Side-chain edits to a nanobody against archaeal SepF

The starting design was a 117-residue nanobody (VHH) that sat with its CDR1 and CDR3 loops against helices and strands of SepF, a cell division protein from Archaea. All structures and binding effects described here were computed rather than measured, so however plausible, they remain predictions.

Target sequence: MEKQQEKTIYLKAYPIRSYDDVKRIKDDVSSGNIVIIRFTPLVKKSLDELSKSVDELYKFVMALGGDIARLGEDRIVITPPGIKIYRESGLKY

Starting nanobody sequence: QVQLQESGGGLVQAGGSLRLSCKASGIGFAFVDMTWYRQAPGKERELVALIDGRGNTKTVDSVKGRFTISRDNVQNTVYLEMNNLKPEDTAVYYCNANFLLTDKDYWGQGTQVTVSS

Structure prediction before any mutation:
Amino acid sequence: MEKQQEKTIYLKAYPIRSYDDVKRIKDDVSSGNIVIIRFTPLVKKSLDELSKSVDELYKFVMALGGDIARLGEDRIVITPPGIKIYRESGLKY
Amino acid sequence: QVQLQESGGGLVQAGGSLRLSCKASGIGFAFVDMTWYRQAPGKERELVALIDGRGNTKTVDSVKGRFTISRDNVQNTVYLEMNNLKPEDTAVYYCNANFLLTDKDYWGQGTQVTVSS
Repeated sequence: MEKQQEKTIYLKAYPIRSYDDVKRIKDDVSSGNIVIIRFTPLVKKSLDELSKSVDELYKFVMALGGDIARLGEDRIVITPPGIKIYRESGLKY
Repeated sequence: QVQLQESGGGLVQAGGSLRLSCKASGIGFAFVDMTWYRQAPGKERELVALIDGRGNTKTVDSVKGRFTISRDNVQNTVYLEMNNLKPEDTAVYYCNANFLLTDKDYWGQGTQVTVSS
């Protein structure tokens, strides 16, 4: 079986500041990277944009086969296929 | 603004069935836990059933096997299917949405369910 060239998986962390940032997040996750977004700036700007952004990311990652979860107070982690976010029994997201 | 609107309540005989609906507007369904509560006269509001954004559910023992919570993320709606209703199920049923990213709760106005013996 031929081995593929080793690919570096990046963990990329940056804020989401507007709905327009969703495209970058999708591109990064589609490229096989883990993305951690801080959503505080978008909370302060617009609840509507935050809701729309996370709803779109959720649908995207479920269709892609990745995973998505809240990480701490102010971050969301989004993973590509093959990387699952471990959840203990009885824990939320 | 965020609005939750319950519907589907009414008067039903014991052993009967009702389906409650709660439609959320002004907030997307990602990272929203949806919960049905009920409050009978003179009693504290109590949790009945919860469904998270992934479809995992939890129901209280007193209604387990009789009530089923479900959600439609396309229609931004949560449902409570209530079967084999009993007089003790009589209450105002409230829909709650918790947006986990802000930990903010939103409540509907409630819908009356009355189960006659």

Residues are numbered sequentially along each chain, not by an antibody scheme. In CDR1, Ala30 lay against target Tyr58, Phe31 contacted target Ile68, Ala69, Arg70, Ile76 and Tyr93, and Asp33 formed a salt bridge with target Lys92. In CDR2, Arg54 sat near the like charge of target Arg87. In CDR3, Phe99 covered target Leu50, Ser51 and Val54, while Leu100 met target Lys92 and Tyr93 and made a backbone hydrogen bond to Arg70. Binder Leu101 nestled among target Phe39, Val54, Arg70 and Ile76, and binder Thr102 touched target Val43. Each step was made on, and compared with, the best design so far, called the incumbent.

Step 1 combined Leu50Phe with Phe99Leu in the binder and ranked far worse. Binder Leu50 had made no lasting contact, whereas Phe99 had covered target Leu50, Ser51 and Val54. The variant could not be placed reliably on SepF. A smaller side chain at position 99 may have covered that helix poorly, although either edit could have been responsible.

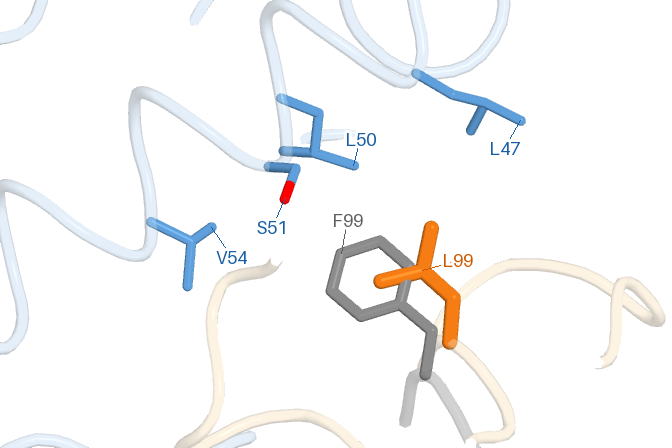
Phe99Leu beside target Leu47, Leu50, Ser51 and Val54, with the old side chain gray, the new one orange and target residues blue. Dashes in these pictures mark polar contacts in a single prediction; the text goes by what most predictions agree on, which may be fewer bonds.

Step 2, Phe31Tyr with Arg54Tyr, was predicted to bind far worse. It removed a positive charge near target Arg87, yet gave no dependable complex. The hydroxyl added at position 31 may have been hard to accommodate near target Ile68 and Ile76, since burying a polar group without a partner is costly.

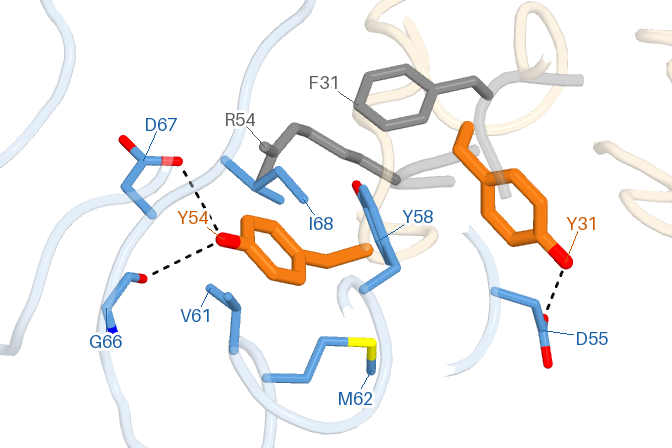
Phe31Tyr and Arg54Tyr, shown with target Asp55, Tyr58, Asp67 and Ile68.

With Phe31Leu and Leu50Ile in step 3, the modelled interaction became much weaker. The binding geometry was left uncertain. Of the two original residues only Phe31 had steadily engaged SepF, which suggested that leucine could not replace its broad ring against the target strands, though an effect of Leu50Ile was not excluded.

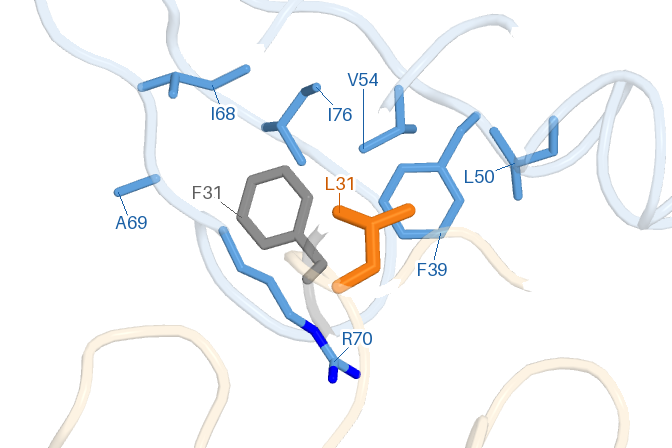
Phe31Leu among target Val54, Ile68, Ala69, Arg70 and Ile76.

Step 4 made the single edit Gly28Leu, which was predicted to diminish binding sharply. Gly28 had only grazed target Ser51, and the leucine variant had no well-defined placement. Glycine takes little room and allows unusual backbone angles, so leucine may have crowded the target helix or distorted CDR1.

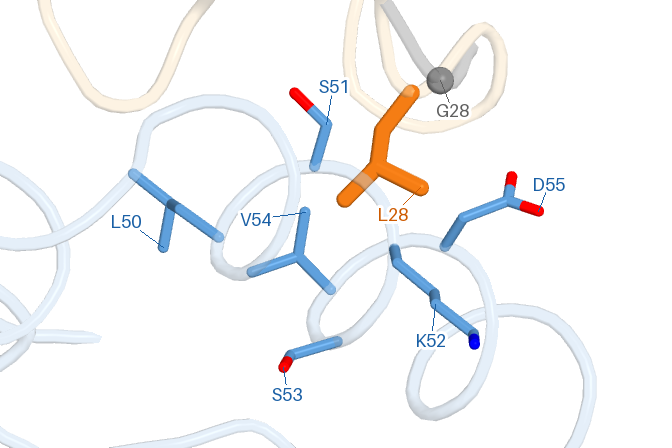
Gly28Leu overlaid on the incumbent's pose, beside the target segment from Leu50 to Asp55.

Val32Ile, in step 5, ranked worse. Val32 had made only glancing contact with target Tyr93, yet one extra carbon left the pose in doubt. The contacts did not explain this result.

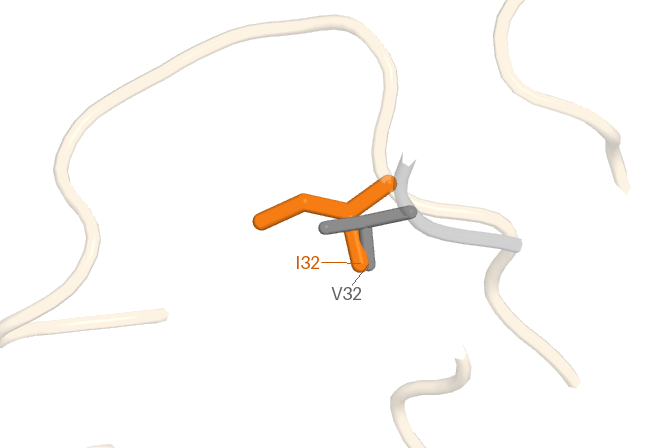
Val32Ile overlaid on the incumbent's pose, with no target residue near enough to draw.

Step 6 paired Gly53Arg with Phe99Gln, and the variant was far less likely to bind, by the model. No trustworthy pose emerged. Glutamine put a polar amide where a ring had covered target Leu50 and Val54, while arginine added bulk and charge where glycine had just brushed target Tyr93. Either could have caused the loss.

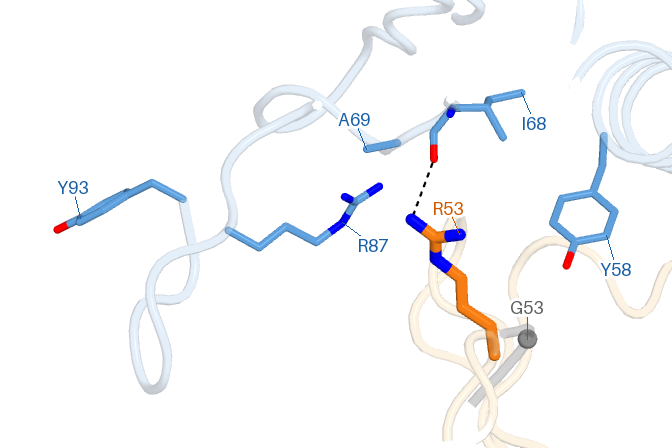
Gly53Arg with target Tyr58, Ile68, Ala69, Arg87 and Tyr93.

In step 7, Phe31Gln and Leu100Gln greatly weakened the modelled interaction. Phe31 had rested on the target strands and Leu100 against target Lys92 and Tyr93, but the variant's contacts could not be assigned with confidence. Making both side chains polar probably gave up favorable burial of nonpolar surface.

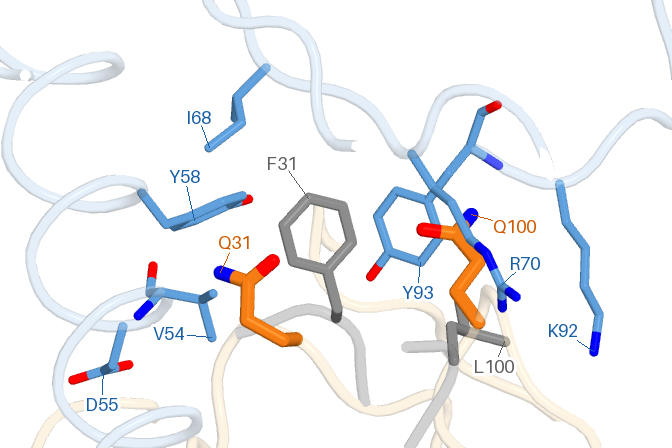
Phe31Gln and Leu100Gln overlaid on the incumbent's pose, near target Ile68, Arg70, Lys92 and Tyr93.

Step 8, Phe99Tyr alone, was predicted to bind better and became the incumbent. The ring exchanged its contacts with target Leu50, Ser51 and Val54 for one with Leu47, and binder Gly28 gained a backbone hydrogen bond to target Ser51. Tyrosine retained the aromatic ring that leucine and glutamine had lacked. Its hydroxyl may have favored a more exposed position, letting CDR1 settle against the helix.

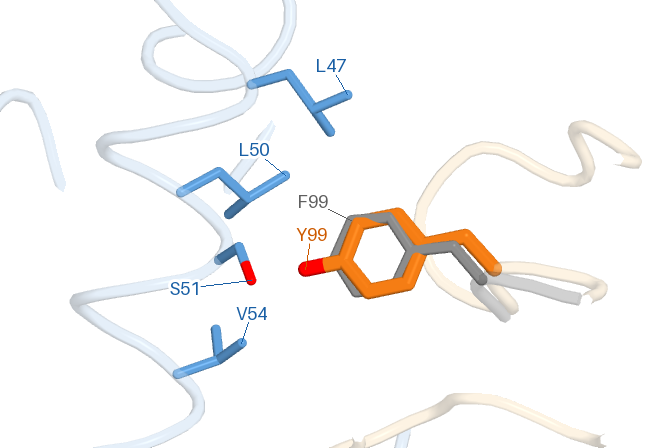
Phe99Tyr beside target Leu47, Leu50, Ser51 and Val54.

Step 9 introduced Tyr99Val and Leu100Phe and ranked far below the new incumbent. Tyr99 had leaned on target Leu47, and Leu100 had touched target Tyr93 while hydrogen bonding through the backbone to Arg70. The variant had no reliable placement. Valine may have been too short, or phenylalanine too bulky, to preserve that arrangement.

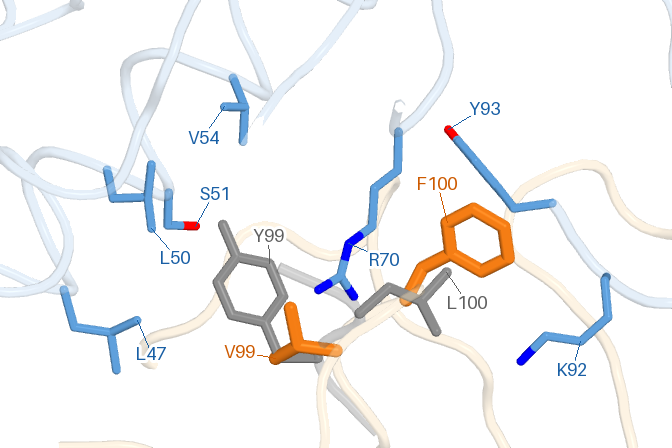
Tyr99Val and Leu100Phe overlaid on the incumbent's pose, with target Leu47, Ser51, Arg70 and Tyr93.

Phe31Leu returned in step 10, now with Asn56Phe, and predicted binding fell steeply. Asn56 had lacked a stable partner, while Phe31 had by now added target Val54 to its contacts. The pose was again unresolved. A second loss with a different companion edit strengthened the suspicion that leucine suited position 31 poorly, without isolating it.

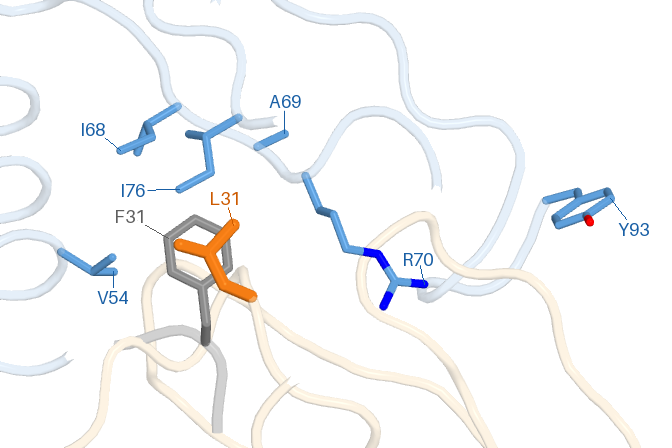
Phe31Leu with target Val54, Ile68, Ala69, Arg70, Ile76 and Tyr93.

Step 11 combined Ala30Leu with Asn98His; the modelled interaction grew stronger, and both edits were carried forward. Ala30 had contacted target Val54, Asp55 and Tyr58. Leucine kept the backbone hydrogen bond to Asp55 and lay along Asp55, Tyr58 and Lys59. Binder Ile27 gained contact with target Leu47, and binder Asp52 with target Leu91, while Phe31 traded target Ala69, Arg70 and Ile76 for Tyr58. Fuller coverage of the helix by leucine was a plausible cause. Position 98 had no persistent contact before or after, but could have contributed by shaping CDR3.

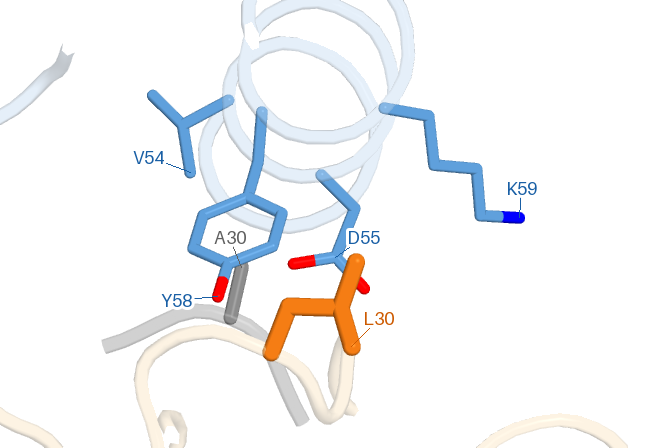
Ala30Leu beside target Val54, Asp55, Tyr58 and Lys59.

Met34Arg and Thr102Ile, in step 12, were predicted to boost binding, and both joined the incumbent. Thr102 had only skimmed target Val43 and Leu47, whereas isoleucine, likewise branched but larger and nonpolar, settled against both. The pose also shifted. Binder Phe29 came to rest on target Asp55, Tyr58 and Lys59, while Leu30 gave up its packing against target Asp55 and Lys59, and binder Ile27 left target Leu47. A better hydrophobic match at position 102 could explain the gain. Neither residue at position 34 steadily touched SepF, although an indirect contribution remained possible.

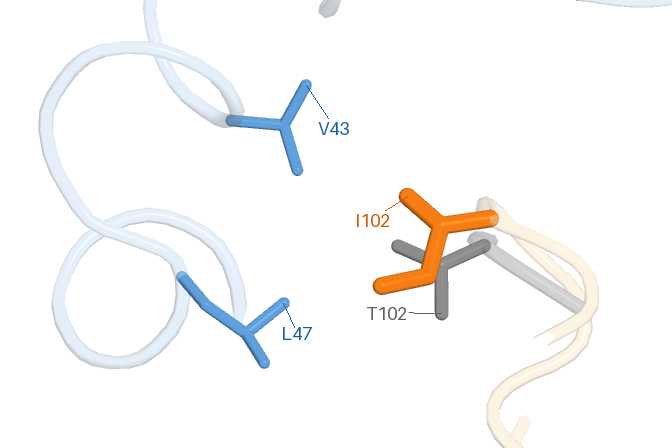
Thr102Ile beside target Val43 and Leu47.

Step 13, Phe29Leu with Asp52Gly, was less likely to bind, by the model. Leu29 preserved the backbone hydrogen bond to target Asp55 but lost the ring's packing against Asp55, Tyr58 and Lys59. Binder position 52 went from no steady contact to a faint one with target Tyr93. The lost helix coverage seemed the likelier cause.

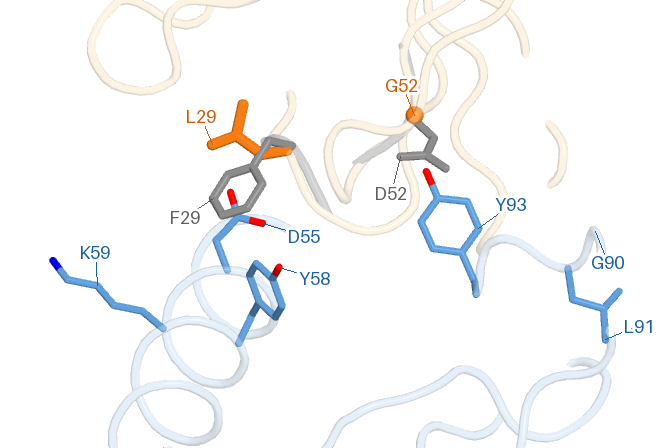
Phe29Leu and Asp52Gly with target Asp55, Tyr58, Lys59, Leu91 and Tyr93.

In step 14, Gly26Pro and Leu30Phe left predicted binding about the same, and the incumbent was retained. Proline rested on target Asp48, which glycine had scarcely reached. Phe30 kept leucine's contacts with target Val54, Tyr58 and Ile68 and its backbone hydrogen bond to Asp55, and added Tyr93. Binder Leu101 also reached target Leu50. The extra contacts thus brought no clear predicted benefit.

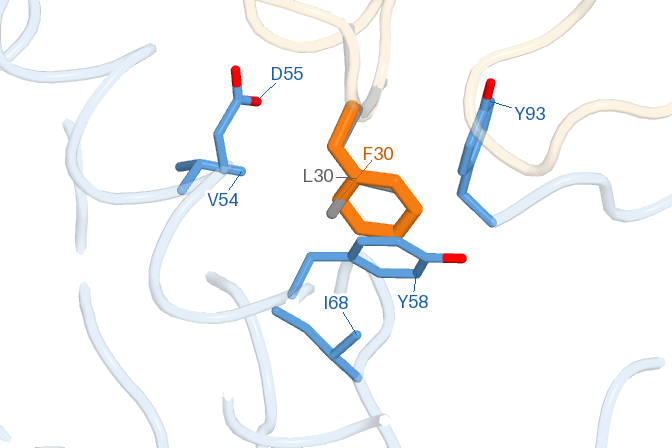
Leu30Phe among target Val54, Asp55, Tyr58, Ile68 and Tyr93.

Step 15 made Leu101Ile and Ile102Arg and was predicted to bind far worse. Leu101 had fitted against target Phe39, Arg70 and Ile76, and Ile102 against target Val43 and Leu47, but the variant yielded no credible complex. Arginine's charge probably suited that nonpolar patch poorly, and moving the branch point at position 101 may also have spoiled the fit.

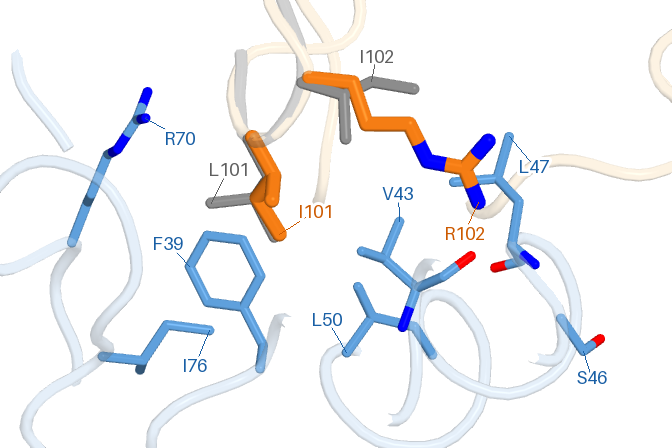
Leu101Ile and Ile102Arg overlaid on the incumbent's pose, with target Phe39, Val43, Leu47, Arg70 and Ile76.

Phe29Ile with Asn56Asp ranked worse in step 16. Like leucine before it, isoleucine held the backbone hydrogen bond to target Asp55 without reproducing the packing along Asp55, Tyr58 and Lys59. Binder position 56 still had no regular partner. Together, the two steps suggested that the ring of Phe29 mattered.

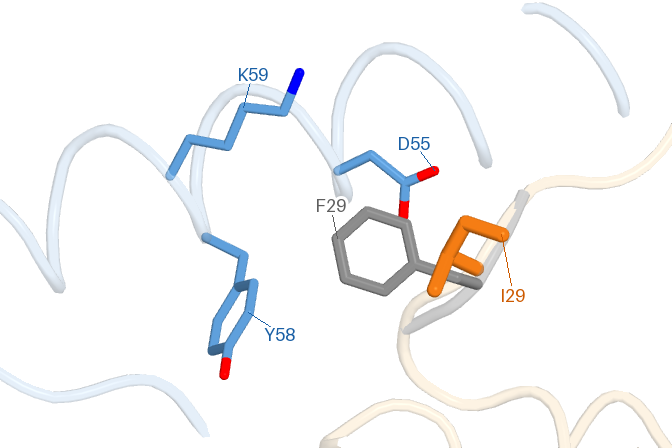
Phe29Ile beside target Asp55, Tyr58 and Lys59.

Step 17 combined Asp52Gly with Leu101Tyr, and the modelled interaction was far weaker. The nanobody's position on SepF became uncertain. Asp52 had held no steady contact in the incumbent, so the more direct explanation was that a large ring with a hydroxyl fitted poorly into leucine's site among target Phe39, Arg70 and Ile76.

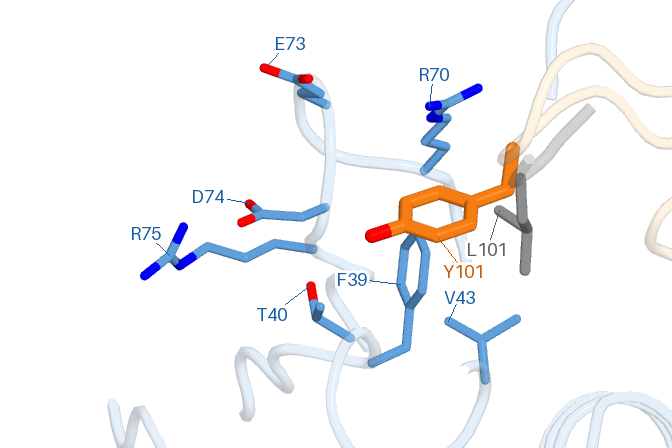
Leu101Tyr overlaid on the incumbent's pose, near target Phe39, Val43, Arg70 and Glu73.

Leu101Phe alone, in step 18, ranked far worse. Phenylalanine kept target Phe39 and Ile76, added Leu50 and Val54, and replaced packing against Arg70 with a backbone hydrogen bond to it. These contacts did not account for so large a loss. Alongside the isoleucine and tyrosine variants, the result suggested that the site favored leucine's particular size and shape.

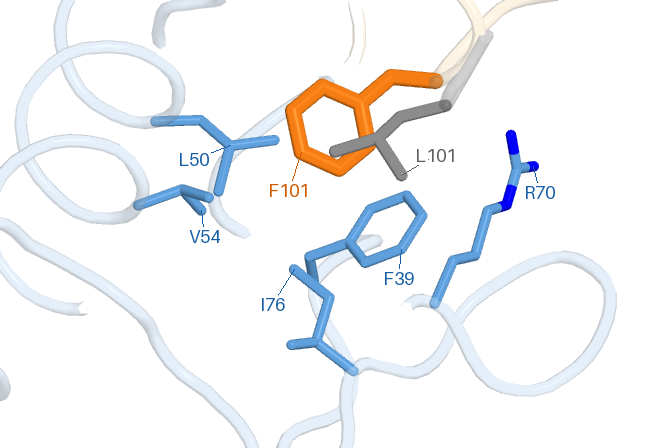
Leu101Phe among target Phe39, Leu50, Val54, Arg70 and Ile76.

Step 19, Phe31Met with Gly53Trp, was far less likely to bind, by the model. Phe31 had spanned target Val54, Ala69, Arg70, Ile76 and Tyr93, whereas methionine merely brushed Val54. Binder Phe29 also lost its hydrogen bond to target Asp55 and its packing against Asp55 and Tyr58. Trp53 met target Tyr58, and binder Leu30, Leu101 and Ile102 gained packing with target Asp55, Leu50 and Phe39, respectively, but these additions apparently could not offset the losses in CDR1.

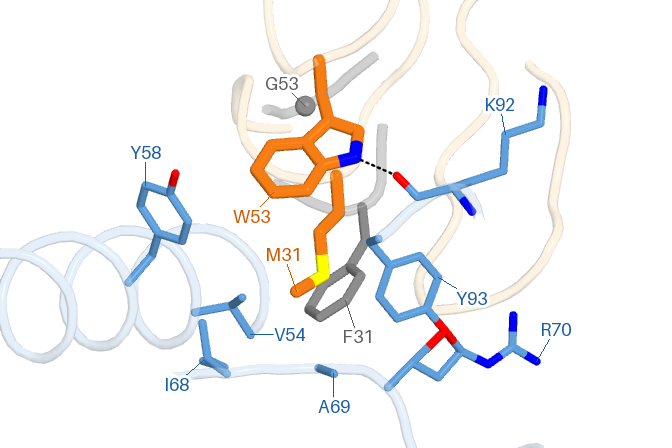
Phe31Met and Gly53Trp with target Val54, Tyr58, Ala69, Arg70, Ile76 and Tyr93.

The best design overall was the incumbent from step 12, carrying Ala30Leu, Met34Arg, Asn98His, Phe99Tyr and Thr102Ile. It ranked far better than the start, and its interface was predicted with confidence.

Final nanobody sequence: QVQLQESGGGLVQAGGSLRLSCKASGIGFLFVDRTWYRQAPGKERELVALIDGRGNTKTVDSVKGRFTISRDNVQNTVYLEMNNLKPEDTAVYYCNAHYLLIDKDYWGQGTQVTVSS

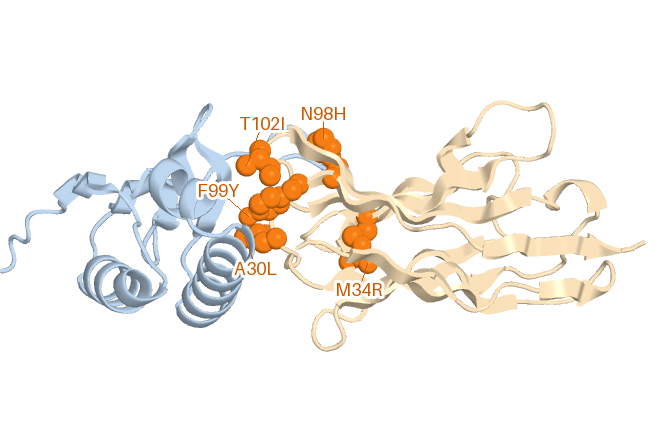
The whole final complex, with SepF pale blue, the nanobody pale orange and the side chains that differ from the start as orange spheres.

The predictions favored a binder that covered SepF's helices and adjoining strands with well-fitted, largely nonpolar side chains, supported by backbone hydrogen bonds. In CDR1, this meant glycine at position 28, bonded to target Ser51, and phenylalanine at 29, lying along target Asp55, Tyr58 and Lys59. Position 30 accepted leucine or phenylalanine against target Val54, Tyr58 and Ile68, and both 29 and 30 made backbone hydrogen bonds to target Asp55. Phenylalanine was favored at 31, across target Val54, Ala69, Arg70, Ile76 and Tyr93. In CDR2, Arg54 ended with a salt bridge to target Asp67, a hydrogen bond to the Ile68 backbone and contact with Tyr93, despite remaining near Arg87.

In CDR3, the predictions favored tyrosine at 99 against target Leu47, leucine at 100 with its backbone hydrogen bond to target Arg70, leucine at 101 among target Phe39, Arg70 and Ile76, and isoleucine at 102 over target Val43 and Leu47. Single edits gave the firmest evidence, supporting Phe99Tyr and arguing against Gly28Leu, Val32Ile and Leu101Phe. Paired edits argued more tentatively against removing the rings at 29 and 99, replacing Phe31 or Leu100, adding bulk at 53, or placing a positive charge at 102. Additional contacts alone did not ensure better predicted binding, which appeared to depend more on matching each side chain's shape to its site.